Interviewer: The target is a CARD domain-containing protein from Ovalentaria.

Target sequence: DIAVIFPSGQKHFVDAHEAELIQRVSNIEPILDELKGKIIQQEAYDKIRAQQTPQEKMRALYNGPLKAGDAAKEAFYQSLKKHEPMLIEDLS

Starting binder: SQLEQQEQVAEFYAAAAREHVRKLEEEPSEETADDIAGLIDYLSEEARLVKSPRARRKLRSAVRLLKKALREYRAAN

Modelled complex:
Amino acid sequence: DIAVIFPSGQKHFVDAHEAELIQRVSNIEPILDELKGKIIQQEAYDKIRAQQTPQEKMRALYNGPLKAGDAAKEAFYQSLKKHEPMLIEDLS
Amino acid sequence: SQLEQQEQVAEFYAAAAREHVRKLEEEPSEETADDIAGLIDYLSEEARLVKSPRARRKLRSAVRLLKKALREYRAAN
Repeated sequence: DIAVIFPSGQKHFVDAHEAELIQRVSNIEPILDELKGKIIQQEAYDKIRAQQTPQEKMRALYNGPLKAGDAAKEAFYQSLKKHEPMLIEDLS
Repeated sequence: SQLEQQEQVAEFYAAAAREHVRKLEEEPSEETADDIAGLIDYLSEEARLVKSPRARRKLRSAVRLLKKALREYRAAN
């Protein structure tokens, strides 16, 4: 028997690397500042900012604003490239 | 202004909601349905928190559109 595995290759980069991004992004504050007013409302920004660790802030992004789909994920990815360039290069 | 930013972000999510509905209707999948469910939760909370009445109306309309699409998907699948 050969199991048909649904390929995940059509995922956005930030979804394909979600676990590593959550683990490794530490410079999340400038990213949140850049996304505020574009894909994150002020109140959501305050709630994310209030999380105690970068990992929890990243999880909050994935559970909230990034649910908007590819446009939100692309804005986040461009901000990641700007603020975490070595990490993004490593994962590319 | 802050209110104008809320309205611009609300319009961003309204467009995102329309795109999710289009995707679910054209290529039904449980993955898209789950994304829609998560977006409903997020936008419902955002609508409660924004100060702009115009942004709130846009977000609530987007939530209604998403809920309708999700109900129709679940009834058919």

Designer: All structures and binding changes here are computational predictions, not measurements.

Interviewer: What does His20Asp, in the binder's first helix, do?

Designer: It is computed to be unfavorable. His20 hydrogen-bonds to the backbone of the target's Lys67 and rests against Ala68. Aspartate loses that bond and only grazes Lys67, Ala68 and Gly69. A short, charged side chain is probably a poor cover for this patch of backbone and small residues. The starting design remains the current lead.

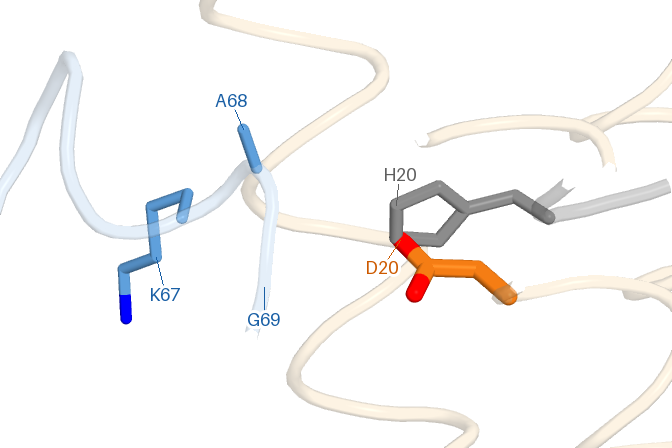
His20Asp beside target Lys67, Ala68 and Gly69, with the old side chain in gray, the new one in orange and the target's residues in blue. Here and below, any dashes link polar atoms that lie close in one sampled model; the text follows the consensus of the predictions, so the two can differ.

Interviewer: And Glu46Ala, in the second helix?

Designer: That is computed to be strongly unfavorable. Glu46 lies against the target's Gln41, which alanine hardly reaches. The binder's Gln6 also loses its contact and backbone hydrogen bond with Gln41, and its Glu45 loses a salt bridge to target Lys47. This suggests that a longer side chain at 46 helps hold the surrounding interface together.

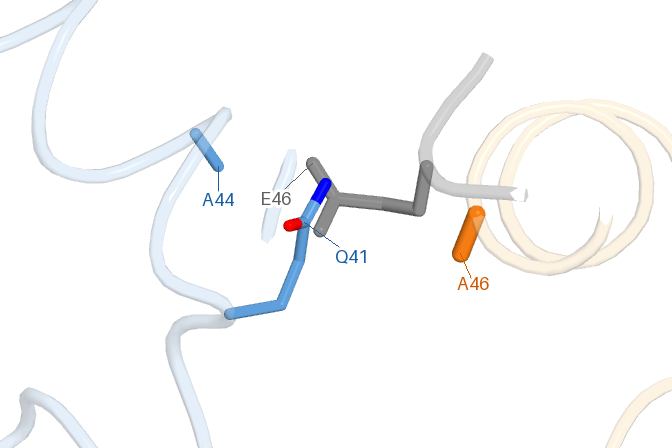
Glu46Ala with target Gln41 and Ala44.

Interviewer: How does Val9Asn fare in the first helix?

Designer: The change is computed to be unfavorable. Val9 nestles against a target loop, at Gly37, Lys38, Ile39 and Gln41, whereas asparagine only skims it. The binder's Gln6 and Val50 also come away from Gln41, and a new salt bridge from binder Asp35 to target Lys67 does not make up the difference. The loop seems to suit a compact, nonpolar partner.

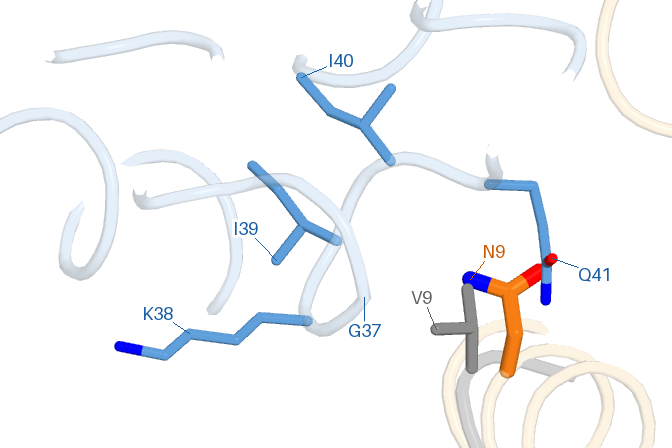
Val9Asn with the target loop from Gly37 to Gln41.

Interviewer: What about Phe12Tyr, a turn further along?

Designer: It is computed to be very unfavorable. Phe12 sits among the target's Ile39, Ala68, Ala71 and Ala72, a nonpolar site between the loop and a helix. With tyrosine, no reliable binding arrangement is predicted, so I have no new contacts to compare. The added hydroxyl may lack room or a polar partner.

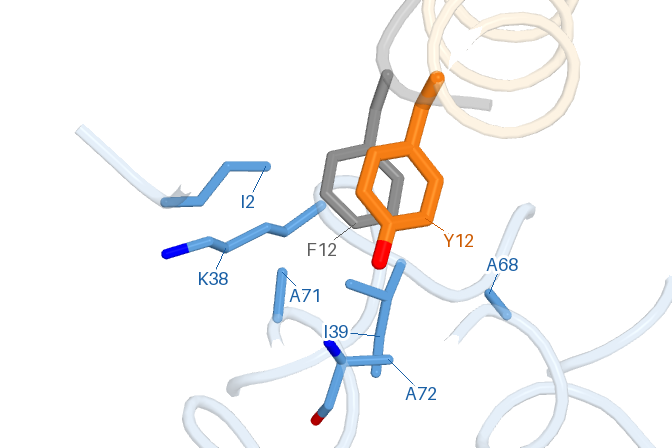
Phe12Tyr with target residues including Ile39, Ala68, Ala71 and Ala72.

Interviewer: The next step pairs Leu39Glu with Glu45Gln, both in the second helix. What happens?

Designer: Together they are computed to be strongly unfavorable. The binder's Leu39 touches target Lys67 and Ala68, while glutamate keeps only Ala68. Gln45 gives up the salt bridge to target Lys47 and finds no stable replacement. The binder's Gln6 and His20 also lose their hydrogen bonds, although its Lys23 gains a salt bridge to Asp70 and its Glu46 a hydrogen bond to Gln41. I cannot divide the blame between the two mutations.

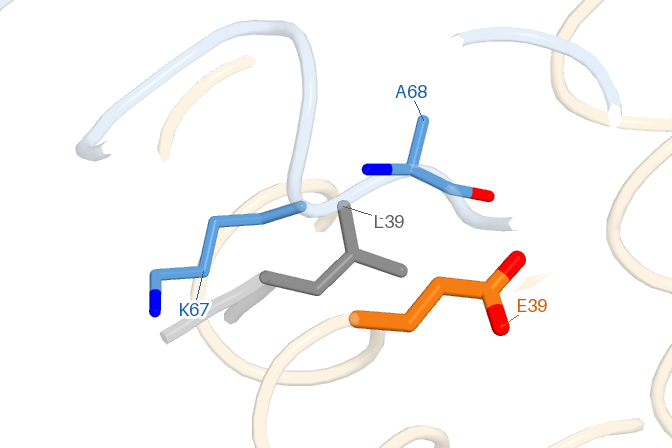
Leu39Glu with target Lys67 and Ala68.

Interviewer: And Leu39Ile alone?

Designer: A large unfavorable change is computed. Leucine's contacts with target Lys67 and Ala68 give way to a complex that cannot be placed with confidence. Isoleucine is just as hydrophobic, so shape is the likelier cause: it branches next to the backbone, which can be awkward in a helix and redirects its bulk.

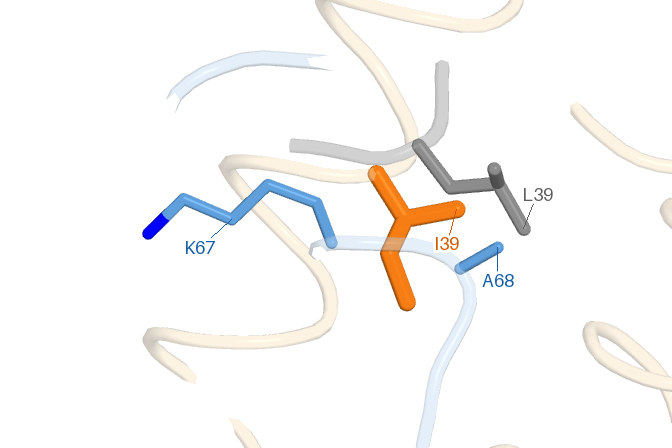
Leu39Ile with target Lys67 and Ala68.

Interviewer: Back in the first helix, what does His20Phe do?

Designer: This mutation is computed to be favorable, and the design becomes the current lead. Phenylalanine forfeits histidine's hydrogen bond to target Lys67 but lies across both Ala68 and Gly69. The binder's Leu39 loses touch with Ala68. Since aspartate and phenylalanine both drop the hydrogen bond with opposite results, I infer that covering this patch with a nonpolar ring matters more than the bond.

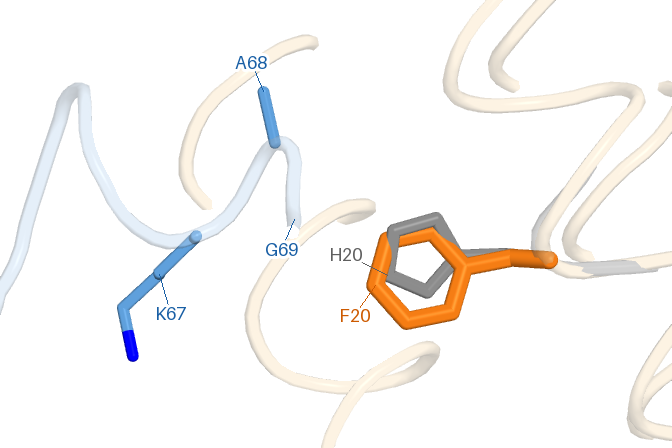
His20Phe with target Lys67, Ala68 and Gly69.

Interviewer: With Phe20 in place, how does Phe12Ile turn out?

Designer: It is computed to be highly unfavorable. In the current lead, Phe12 meets target Ile39, Ala71 and Ala72, but with isoleucine the binder's placement becomes uncertain. A shorter, branched side chain may be unable to span the site as the flat ring does.

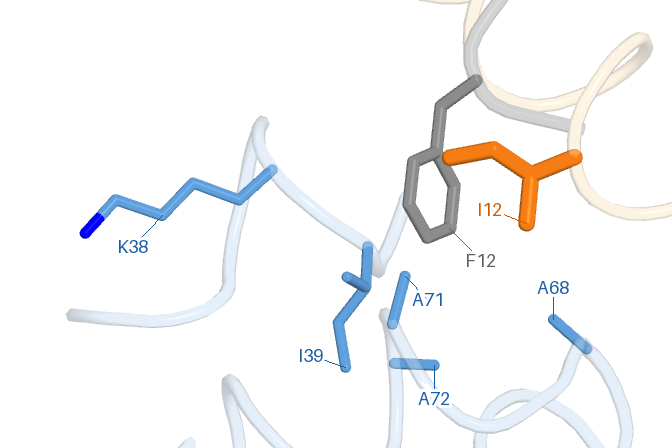
Phe12Ile with target Lys38, Ile39, Ala68, Ala71 and Ala72.

Interviewer: What comes of Leu39Phe?

Designer: The substitution is computed to be favorable, so it joins Phe20 in the current lead. Leucine here reaches only target Lys67, while phenylalanine reaches Ala68 as well. The binder's Tyr42 gains contact with Lys67, though its Gln5 slips away from Gly37. The ring plausibly suits the lysine's hydrocarbon stem and the alanine's methyl group, and like leucine it avoids isoleucine's early branch.

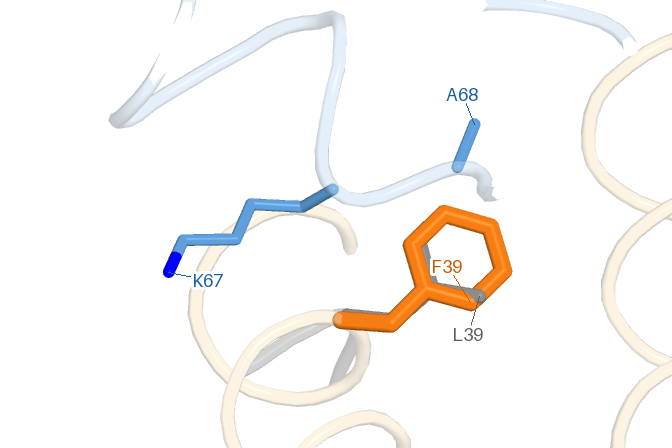
Leu39Phe with target Lys67 and Ala68.

Interviewer: And Phe12Trp on that design?

Designer: That step is computed to be sharply unfavorable. Phenylalanine's fit against target Ile39, Ala71 and Ala72 is replaced by no dependable arrangement at all. Tryptophan is aromatic too, but its double ring may be too large for the space.

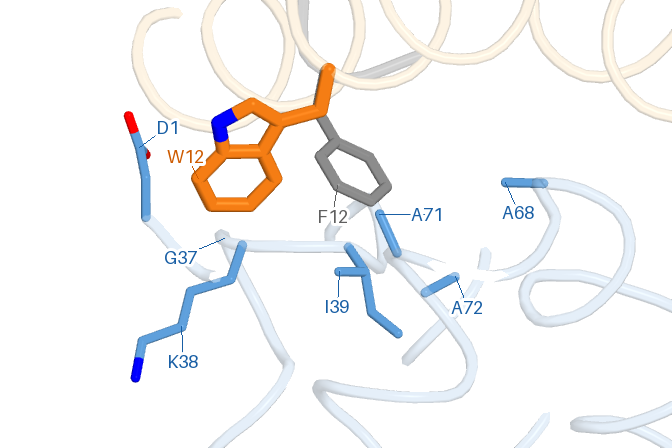
Phe12Trp, laid onto the earlier design's pose, with target residues including Ile39, Ala68, Ala71 and Ala72.

Interviewer: What if Gln5Phe accompanies Phe12Trp?

Designer: The pair is computed to be strongly unfavorable. Gln5, early in the first helix, only brushes target Gly37 and Gln41, and with both mutations the prediction again fails to settle on a complex. Phe12Trp does that alone, so we learn little about Gln5Phe except that it offers no rescue.

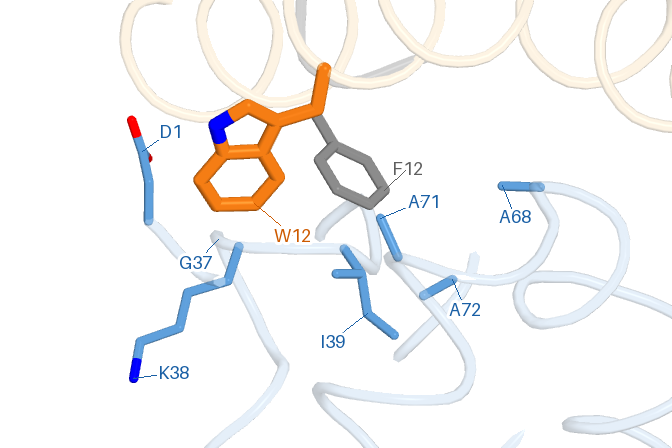
Phe12Trp from the paired mutations, laid onto the earlier design's pose, with target residues including Gly37, Ile39, Ala71 and Ala72.

Interviewer: How about Val9Met?

Designer: It is computed to be very unfavorable. Valine in the current lead contacts target Gly37, Lys38, Ile40 and Gln41, and methionine retains only Ile40 and Gln41. The binder's Gln6 loses its backbone hydrogen bond to Gln41 and its Ala16 leaves Ala68, although its Glu46 gains a hydrogen bond to Gln41. The longer chain may nudge the helix out of position. Taken with asparagine, this suggests that position 9 needs to be both small and nonpolar.

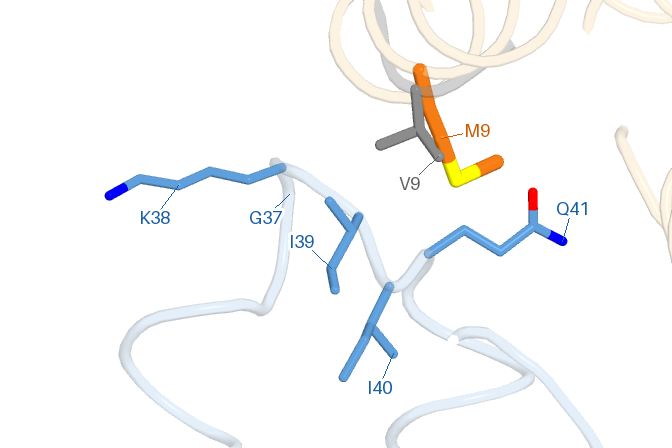
Val9Met with the target loop from Gly37 to Gln41.

Interviewer: What does Phe12Ile do now that the binder carries Phe39?

Designer: Once more it is computed to be strongly unfavorable. Removing the ring from target Ile39, Ala71 and Ala72 leaves the binding mode unresolved, as before. The extra contact at binder position 39 apparently cannot compensate.

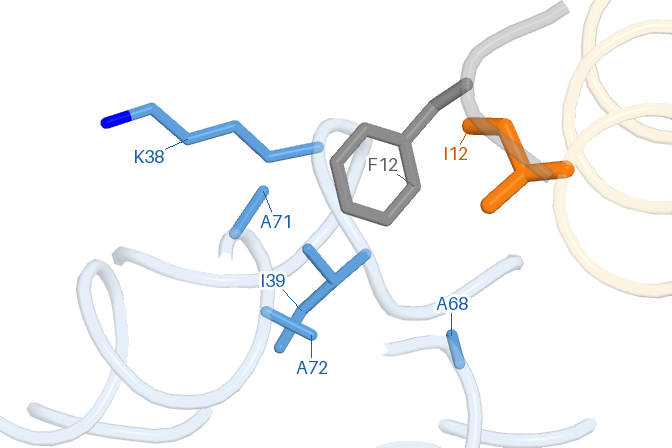
Phe12Ile with target Lys38, Ile39, Ala68, Ala71 and Ala72.

Interviewer: And Gln2Tyr, at the start of the first helix?

Designer: It is computed to be about neutral, and the current lead keeps Gln2. Both side chains rest on the target's Gln42, and tyrosine adds a hydrogen bond to Glu43. The contacts do not explain why that brings no gain, though a bond at an exposed edge may be worth little more than the bonds to water it replaces.

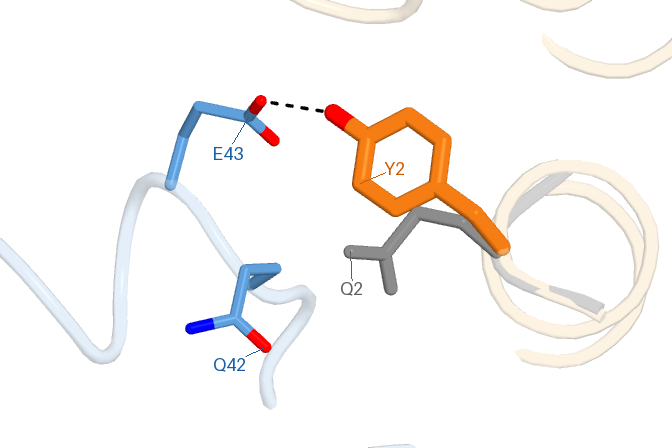
Gln2Tyr with target Gln42 and Glu43.

Interviewer: What happens with Gln6Glu in the first helix and Glu46Gln in the second?

Designer: The combination is computed to be favorable, and both enter the current lead. Each position keeps its contact with target Gln41, and Glu6 preserves the backbone hydrogen bond. Elsewhere, the binder's Gln5 regains Gly37 and its Tyr13 settles against Ile39, while its Tyr42 loses Lys67. In effect, a negative charge moves between helices while both side chains keep their length. The contacts offer no clear reason for the gain, and neither mutation can be credited alone.

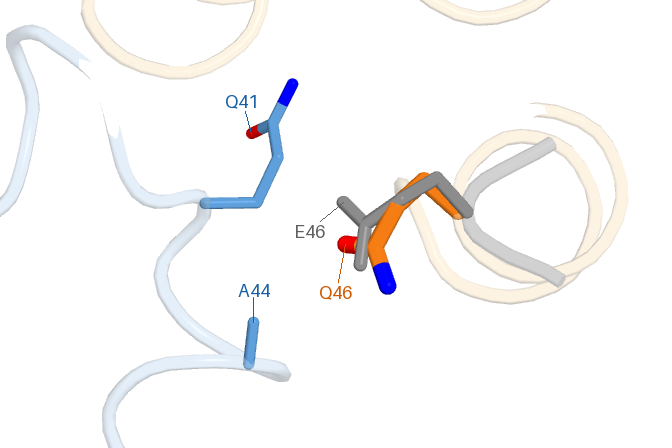
Glu46Gln with target Gln41 and Ala44.

Interviewer: And Phe12Leu?

Designer: That is computed to be unfavorable, so Phe12 stays. Where the ring meets target Ile39, Ala71 and Ala72, leucine makes only glancing contact with Lys38 and Ile39. The binder's Ala16 and Phe20 also lose Ala68. Leucine seems to underfill the site, loosening the first helix further along.

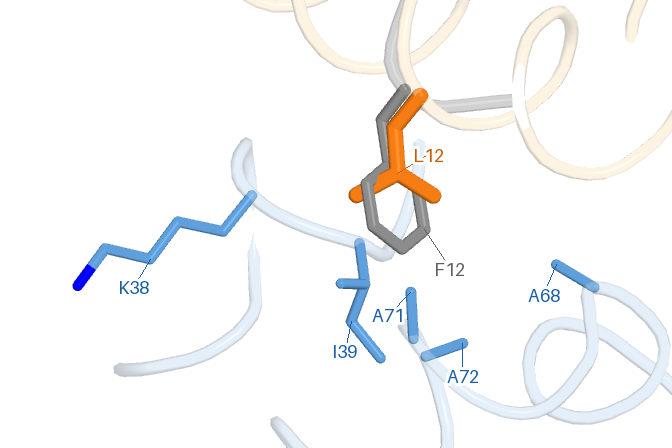
Phe12Leu with target Lys38, Ile39, Ala68, Ala71 and Ala72.

Interviewer: Which design comes out best overall?

Designer: The one carrying Gln6Glu, His20Phe, Leu39Phe and Glu46Gln. Its predicted binding is far more favorable than the starting design's, and its interface is modelled with confidence.

Final binder: SQLEQEEQVAEFYAAAAREFVRKLEEEPSEETADDIAGFIDYLSEQARLVKSPRARRKLRSAVRLLKKALREYRAAN

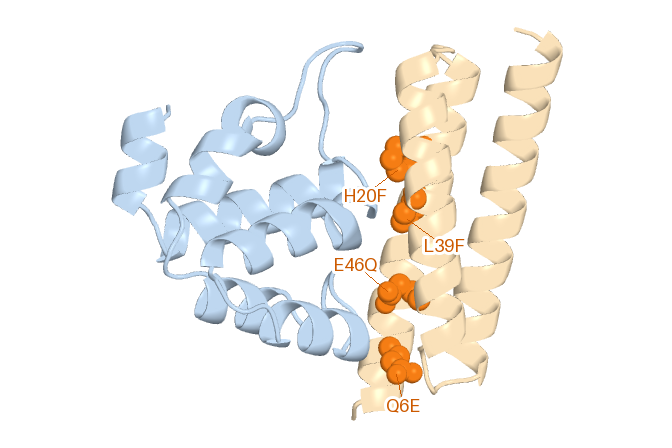
The whole final complex, with the target in pale blue, the binder in pale orange and the side chains that differ from the start as orange spheres.

Interviewer: So what does this target want from a binder?

Designer: The predictions favor a closely fitted nonpolar center. That means phenylalanine at binder position 12, against target Ile39, Ala71 and Ala72, and a compact valine at 9, against the loop from Gly37 to Gln41. The binder's Tyr13 hydrogen-bonds to that loop's backbone, though its importance is untested. Phenylalanines at binder positions 20 and 39 are favored for covering the target's Lys67, Ala68 and Gly69. Around target Gln41, the predictions favor long polar side chains, with Glu6 and Gln46 as a pair.

They argue against tyrosine, tryptophan, isoleucine or leucine at binder position 12, asparagine or methionine at 9, aspartate at 20, isoleucine at 39 and alanine at 46. Hydrophobicity or an extra hydrogen bond is not enough in these predictions: the side chain also needs a size and shape that suit its site.